The target was a dehydrogenase, or possibly a single domain of one. Its binding site combined a beta strand, whose backbone could pair with a strand from a binder, and neighbouring helices bearing several hydrophobic side chains.

Target sequence: MKKNGEGSIVNVGSMWAQQAVDATPSSAYSMSKAGLHALTQNLAVELGEHGVRVNAVSPAVVETPIYSEFMDPEDIHENLQAFNDMHPIGRVGESGEVAAVIDFLLSEESSWVTGAIWDVDGGVIAGSM

The starting design, a 63-residue minibinder: SLTEEFSELVKKLREAVENNDDLEEVVKEQDGNFTLESVDETDDGTVIVVDRDDGFEQVIVFV

Structure prediction before any mutation:
């Protein structure tokens, strides 16, 4: 019954909730993040005995193909550039940059990591604290 | 509770992967706010992405 890599879950915070700043106040974003945090910790504790790790990534603004479901591709790039300055690293992220962290958390290379909530965000949260 | 909903989903998905059952059917049976977004078979395992209908959170499950 033993399975290699028994299981790993990565909860991903919604990037559009953060970008809907005009329509979504900071308190709504904070509550959403708190929910992600609580879910991740509770699942990590409950599922750990079953060999399942549970972690979370909380991205800031990331240019991803999913935006094309909501706006024209040409507008996506231009609109996202307006957010470069909020990132201490100086730019919005690329989908591959967040995906790399998710892949690590899914892999056995992170076998002792569970219950972690990682701000994969170009420094946004650190700079706003 | 949300934790109970996720825990049950995860257990059902693991069983479904082991039995080669229909993953979309499993997600639909949860009677919750889950939608199956994708299933990807990788060398290291099965990656299942589900979304919640009532929010902006995405869950990636590796089994």
């Amino acid at each position: 019954m033993k399975k290699n890599g028994e299981g790993s879950i990565v909860n991903v915070g919604s990037m559009w909730a953060q970008q809907a700043v005009d329509a979504t106040p900071s308190s709504a974003y904070s509550m959403s993040k708190a929910g992600l945090h609580a879910l991740t910790q509770n699942l990590a504790v409950e599922l750990g005995e079953h060999g399942v790790r549970v972690n979370a990534v909380s991205p800031a603004v990331v240019e991803t193909p999913i935006y094309s479901e909501f706006m024209d591709p040409e507008d996506i790039h231009e609109n996202l550039q307006a957010f470069n300055d909020m990132h201490p690293i100086g730019r919005v992220g690329e989908s591959g940059e967040v995906a790399a962290v998710i892949d690590f958390l899914l892999s056995e290379e992170s076998s002792w990591v569970t219950g972690a909530i990682w701000d994969v965000d170009g420094g946004v949260i650190a700079g706003s604290m | 509770s949300l934790t109970e909903e996720f825990s049950e989903l995860v257990k059902k998905l693991r069983e479904a992967v082991e039995n080669n059952d229909d993953l979309e059917e499993v997600v639909k049976e949860q009677d919750g706010n889950f939608t199956l977004e994708s299933v990807d078979e990788t060398d290291d395992g099965t990656v299942i992405v589900v979304d919640r209908d009532d929010g902006f959170e995405q869950v990636i499950v590796f089994v």

At the start, the binder's third strand ran alongside target residues Ser8 to Ser14, while its first helix lay across the target's Leu39, Leu43 and Leu47. Every structure and outcome here reflects a computed view of the interface, not a laboratory measurement.

## Mutant 1: E57P

The swap E57P was predicted to be harmless. In the binder's third strand, Glu57 had only grazed the target, whereas proline rested against the target's Asn11, Leu36 and Leu39. Meanwhile, binder Arg14 lost its hydrogen bond to the backbone of target His50, perhaps offsetting the new packing. The starting design remained the running best.

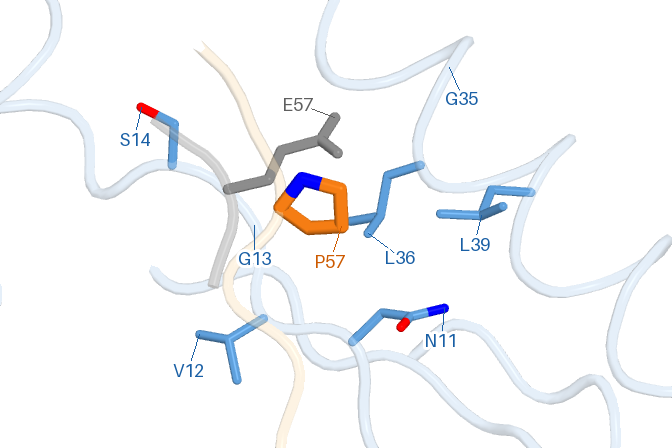
E57P near Asn11, Leu36 and Leu39, with the old side chain in gray, the new one in orange and target residues in blue. Each close-up shows one of several predicted models, with close polar atoms joined by dashes; the text follows the consensus of the predictions, so the two can differ.

## Mutant 2: T3D/S7A

T3D/S7A gave a poorer predicted binder and was dropped. On the binder's first helix, Thr3 had touched target Asn42, and Ser7 had hydrogen-bonded to target Glu46. Alanine lacks the hydroxyl for that bond, but the mutant could not be placed reliably on the target, so the cause stayed uncertain.

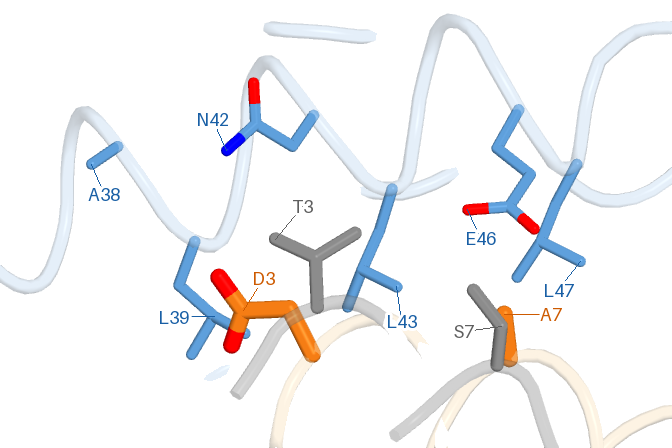
T3D/S7A beside the target's Asn42, Leu43 and Glu46.

## Mutant 3: R14F/E57L

With R14F/E57L, the modelled interface deteriorated sharply. Binder Arg14 had made a salt bridge to target Glu6, a hydrogen bond to the His50 backbone and a contact with Val52. A phenyl ring can supply neither polar interaction, which may have mattered, though no dependable binding pose emerged and the two swaps could not be separated. Neither was kept.

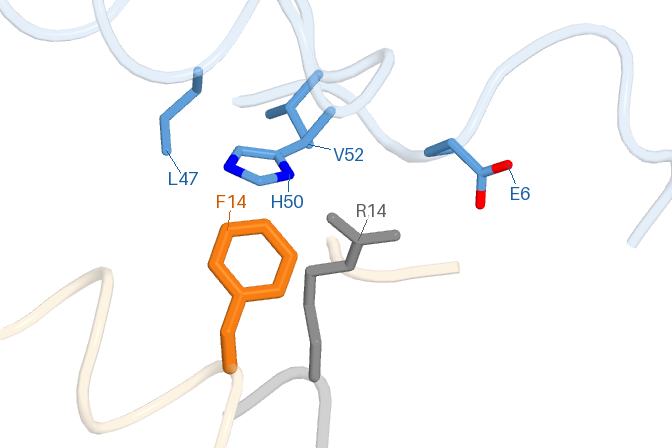
R14F among target residues Glu6, His50 and Val52.

## Mutant 4: S7Y/V59T/V61K/F62Y

S7Y/V59T/V61K/F62Y was predicted to be harmful and was set aside. Binder Tyr7 leaned on the target's Leu43 and Glu46 without serine's hydrogen bond. The strand pairing also slipped by one residue: the binder's Thr59 and Lys61 took over the backbone bonds to target Val10 and Ser8 from positions 60 and 62, leaving binder Tyr62 with little contact.

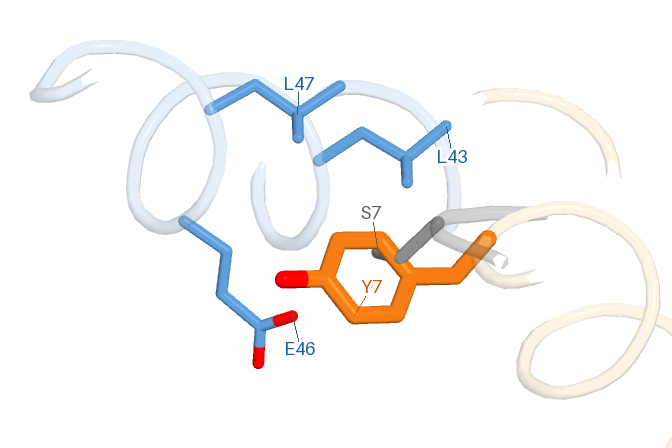
S7Y next to the target's Leu43, Glu46 and Leu47.

## Mutant 5: V61R/V63R

The modelled interface improved with V61R/V63R, which became the running best. Binder Val61 had sat against target Ile9. Arg61 instead paired with the target's Ser8 backbone, lay along Leu106, hydrogen-bonded to its backbone and formed a salt bridge with Glu108. Binder Arg63, replacing a valine with no lasting contact, touched target Gly5 and extended the backbone pairing to Glu6.

The previous mutant had shown the same strand shift, so the shift alone did not guarantee a gain. Arginine's long stem and positive tip plausibly suited a leucine with an acidic neighbour, though neither swap could be credited alone.

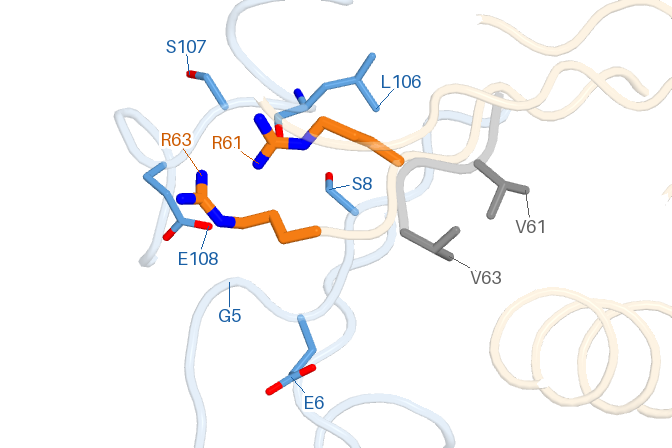
V61R/V63R, with the old binder laid onto the new pose, near target Glu6, Ser8, Leu106 and Glu108.

## Mutant 6: L2E/R14T/F56A/Q58N

L2E/R14T/F56A/Q58N made a much poorer predicted binder and was discarded. Binder Leu2 and Arg14 had been only marginal contacts in the running best, and their replacements held none steadily. In the strand, Ala56 gave up phenylalanine's contact with target Leu36, though its backbone bonded to Ser14. Binder Asn58 kept a hydrogen bond to target Asn11 but lost Ile9. Reduced hydrophobic packing was a likely contributor.

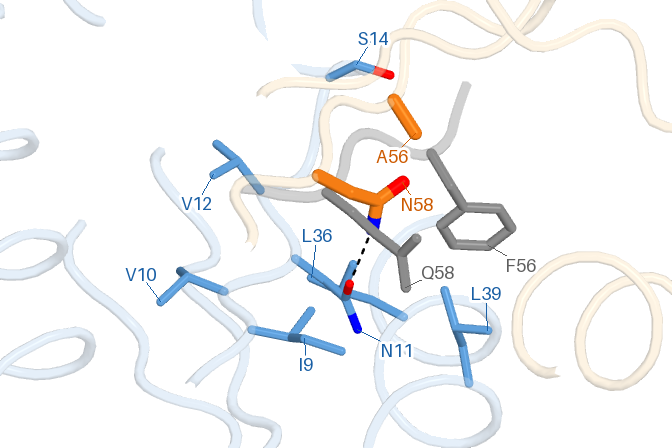
F56A/Q58N with target residues Ile9, Asn11, Ser14 and Leu36.

## Mutant 7: R61A/F62M

R61A/F62M was predicted to be harmful, so the running best stood. Binder Ala61 retained the backbone pairing with target Ser8 and contact with Leu106, but lost arginine's polar links to Glu108 and the Leu106 backbone. Binder Arg63 also stopped pairing with target Glu6. Position 62 was peripheral before and after, making the missing arginine the likelier cause.

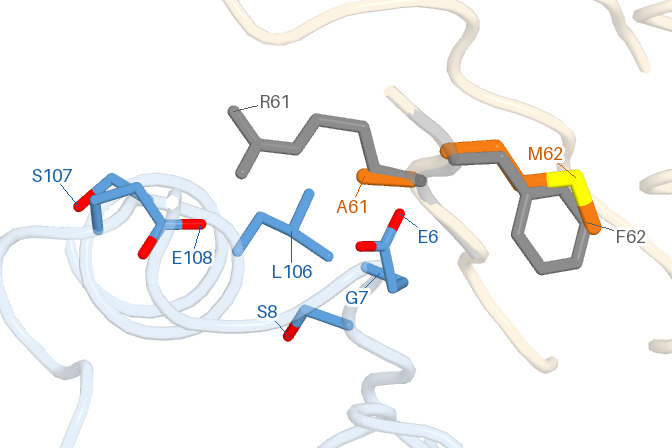
R61A/F62M near the target's Glu6, Ser8, Leu106 and Glu108.

## Mutant 8: V47T

V47T produced a better predicted binder and was carried forward. Neither valine nor threonine at this position in the binder's second strand held any contact with the target. Elsewhere, binder Arg61 gained a salt bridge to target Asp103, and binder Arg63 gained packing and a salt bridge with target Glu108. The benefit was presumably indirect, by a route the contacts did not reveal.

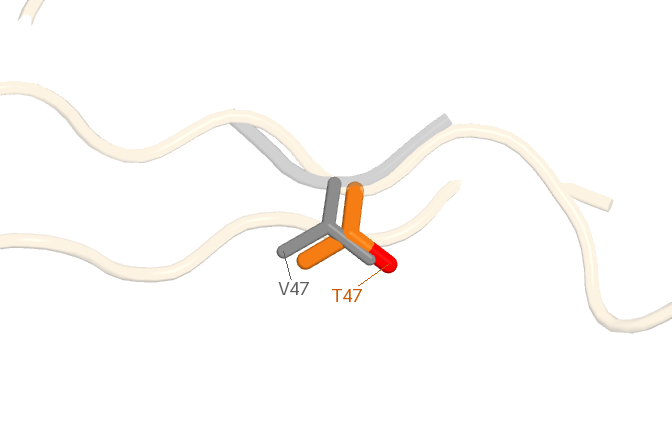
V47T, with no target residue close enough to be drawn.

## Mutant 9: T3W/V10F/Q58M/R61V

T3W/V10F/Q58M/R61V was predicted to be very harmful and went no further. The bulkier helix residues reached more of the target, with Trp3 adding target Leu39 and Phe10 adding target Val52. However, binder Met58 lost the hydrogen bond to target Asn11, and binder Val61 lost the salt bridge to target Asp103. Extra hydrophobic contact apparently could not make up for the polar losses.

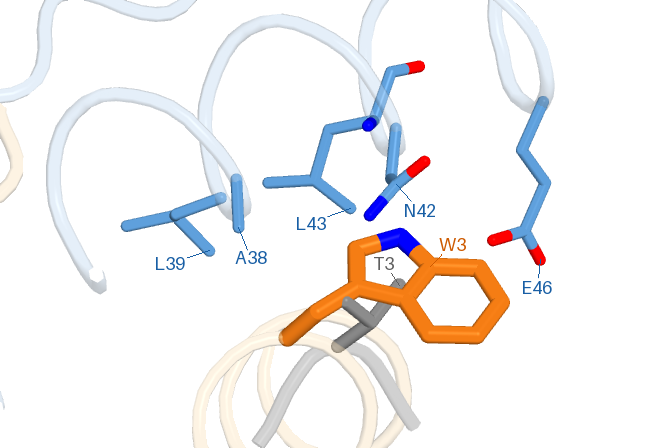
T3W beside target residues Leu39, Asn42 and Leu43.

## Mutant 10: F56H

F56H left the modelled interface about as good as before and was not adopted. Binder Phe56 had rested on the target's Gly35 and Leu36. Histidine kept Leu36, reached Gly13 and Ser14, and hydrogen-bonded to Ser32, while binder Gln58 lost touch with target Ile9. This end of the strand seemed to accept a more polar ring.

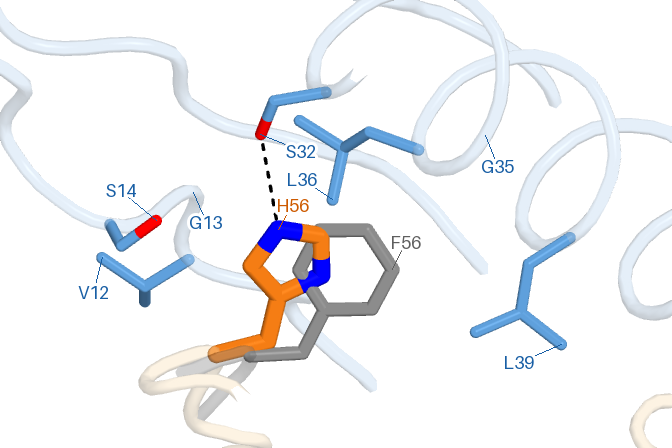
F56H among the target's Gly13, Ser14, Ser32 and Leu36.

## Mutant 11: V59L

V59L was predicted to be harmless, leaving the running best unchanged. Like valine, binder Leu59 paired with the backbone of target Val10 and touched Leu106, but it no longer met Ile102. A few contacts shifted elsewhere too. Leucine probably preserved enough hydrophobic packing to serve.

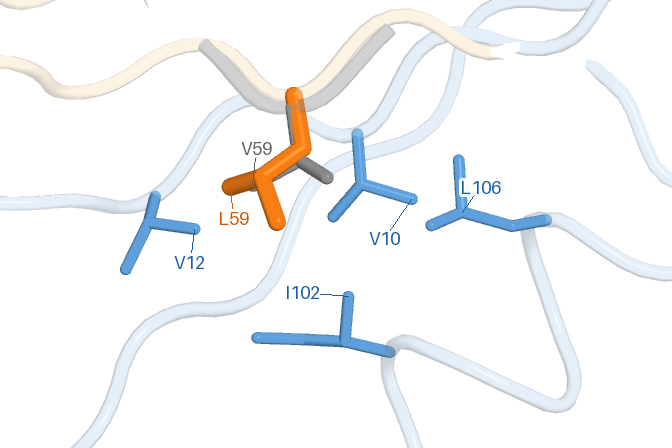
V59L facing target Val10, Ile102 and Leu106.

## Mutant 12: K11R/V59A

The modelled interface deteriorated with K11R/V59A, and both swaps were dropped. On the binder's helix, Lys11 had formed a salt bridge with target Glu46, which arginine failed to keep despite its matching charge. Binder Ala59 stayed paired with target Val10 but lost Ile102. Leucine had lost that same contact without penalty, so alanine's small size or the broken salt bridge may have mattered more.

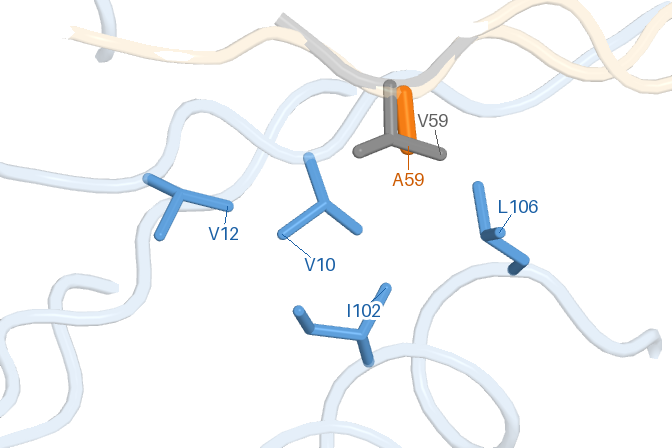
V59A with the target's Val10, Val12, Ile102 and Leu106.

## Mutant 13: R61D/F62Y

R61D/F62Y yielded a far poorer predicted binder and was rejected. Binder Asp61 kept only its backbone pairing with target Ser8, losing both Asp103 and Leu106. A short, negative side chain was probably a poor match for this acidic patch. Binder Tyr62 merely brushed the target, and the first helix lost contacts with target Leu43, Glu46 and Leu47.

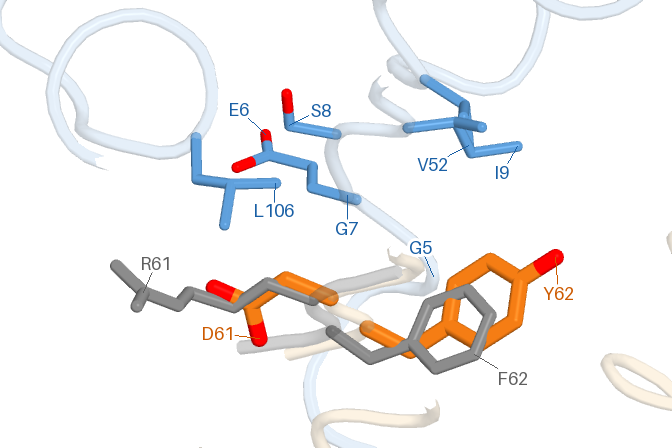
R61D/F62Y near target residues Glu6, Ser8, Val52 and Leu106.

## Mutant 14: L2F/S7F/V59I/R61Q

L2F/S7F/V59I/R61Q was predicted to be harmful and was not kept. The binder's Phe2 and Ile59 reproduced their predecessors' contacts, while Phe7 traded a hydrogen bond to target Glu46 for packing against Leu43, Glu46 and Leu47. Binder Gln61 lost the target's Asp103 and Leu106. Removing Arg61 was again a plausible cause, though a large ring at position 7 had also featured in an earlier setback.

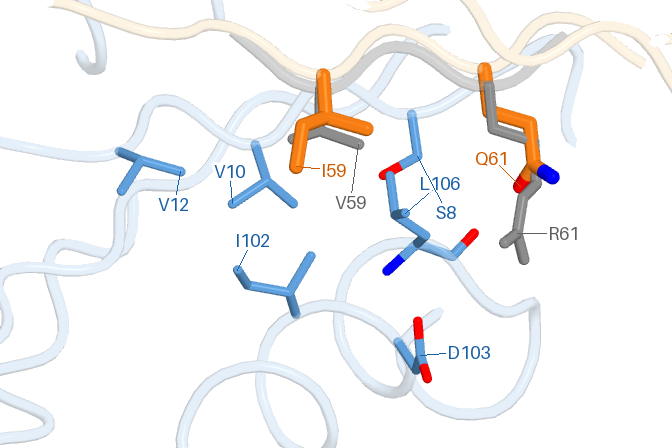
V59I/R61Q beside the target's Ile102, Asp103 and Leu106.

## Mutant 15: F6M/K11L/G45S/V59I

F6M/K11L/G45S/V59I was predicted to be helpful and became the running best. On the binder's helix, Met6 kept target Leu43 but gave up Leu39. Binder Leu11 exchanged the salt bridge to target Glu46 for contact with Leu47 and His50, a reasonable setting for a nonpolar side chain. Ser45, in a binder loop, came just within reach of target Lys3, and binder Ile59 preserved valine's contacts.

Binder Arg63 also gained backbone hydrogen bonds to target Asn4 and Gly5. The new helix packing and longer pairing may both have helped, but no swap was isolated.

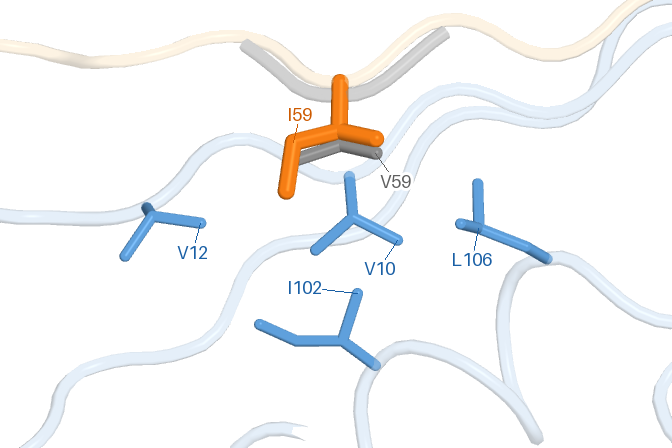
V59I among target residues Val10, Val12, Ile102 and Leu106.

## Mutant 16: R14Q

R14Q gave an equally good predicted binder, and the running best kept its arginine. Binder Gln14 still hydrogen-bonded to the backbones of target Gly5 and His50, although it no longer lay against Gly5. In this pose, donating hydrogen bonds appeared to matter more than carrying a charge.

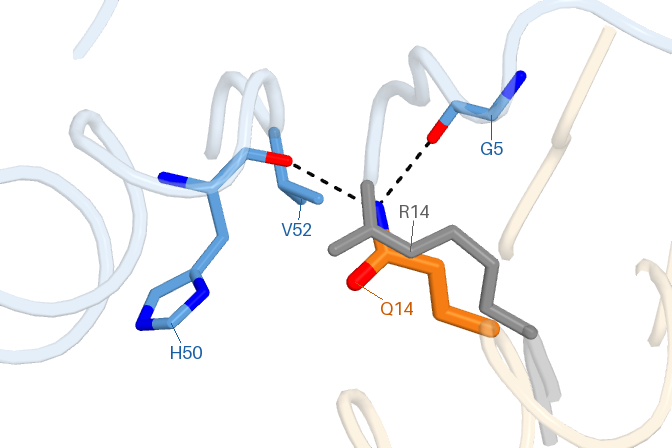
R14Q near the target's Gly5, His50 and Val52.

## Mutant 17: D44N/F56M/R61T/F62Y

With D44N/F56M/R61T/F62Y, the modelled interface deteriorated badly, and the mutant was discarded. Binder positions 44 and 62 had little contact either way, and Met56 kept target Leu36 while exchanging Gly35 for Leu39. The likelier damage lay near the strand's end, where binder Thr61 lost target Asp103 and Leu106, and binder Arg63 came unpaired from target Asn4 and Gly5.

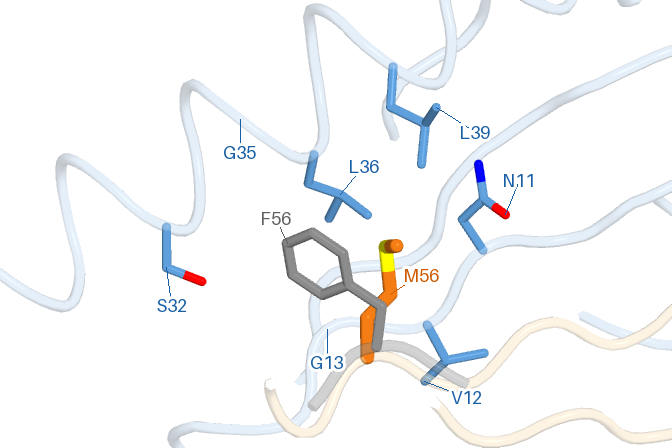
F56M beside target Gly35, Leu36 and Leu39.

## Mutant 18: T3D/G32D/E57I/Q58P

T3D/G32D/E57I/Q58P was predicted to be harmless but was not carried forward. Binder Asp3 hydrogen-bonded to target Asn42, and the binder's loop residue 32 stayed out of the interface. Binder Ile57 kept the backbone pairing with target Val12, while Pro58 lost glutamine's hydrogen bond to target Asn11. New packing, including binder Ile59 against target Val12, may have compensated. T3D, part of a harmful pair earlier, was tolerated in this context.

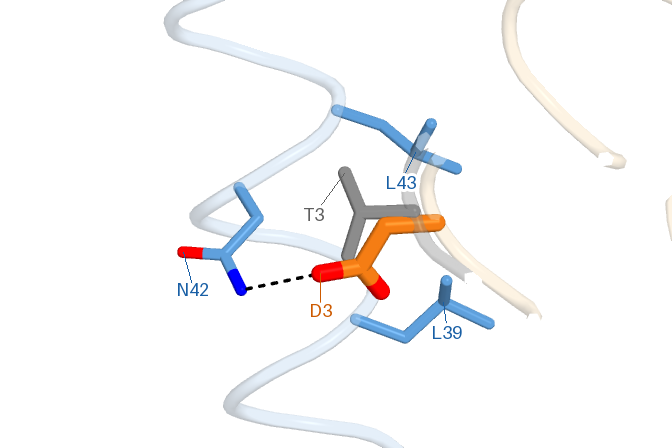
T3D next to the target's Leu39, Asn42 and Leu43.

## What this target wants

The overall best was mutant 15, a far better predicted binder than the start, carrying F6M/K11L/G45S/V47T/V59I/V61R/V63R.

Final sequence: SLTEEMSELVLKLREAVENNDDLEEVVKEQDGNFTLESVDETDDSTTIVVDRDDGFEQIIRFR

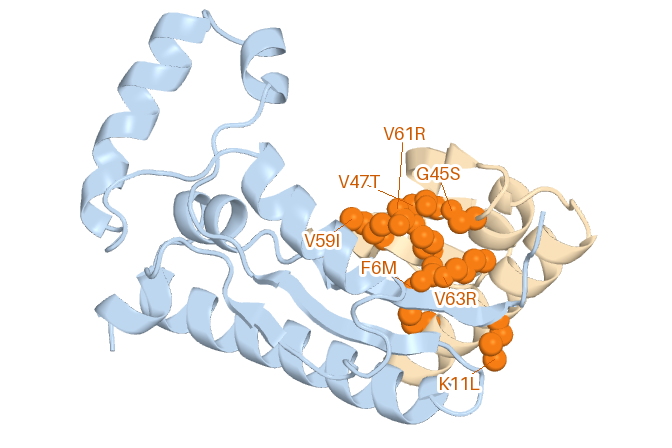
The whole final complex, with the target in pale blue, the binder in pale orange and side chains that differ from the start as orange spheres.

The predictions favored a binder strand whose positions 57, 59, 61 and 63 paired with the target backbone from Val12 back to Asn4. Arginine suited position 61, beside target Leu106 and Asp103, and position 63, beside target Glu108. Position 59 accepted valine, leucine or isoleucine against target Leu106, and position 56 accepted phenylalanine or histidine against target Leu36. Away from the interface, threonine was preferred to valine at binder position 47.

On the binder's helix, the predictions favored hydrophobic side chains at positions 6, 10 and 11 over the target's Ile9, Leu43 and Leu47, along with serine at 7 and a long hydrogen-bond donor at 14.

The clearest thing to avoid was replacing binder Arg61: every mutant that did so was a poorer predicted binder, although each carried other swaps too. With the same caveat, the predictions disfavored aromatic rings at binder positions 7 and 14, and trimming position 56 or 59 to alanine.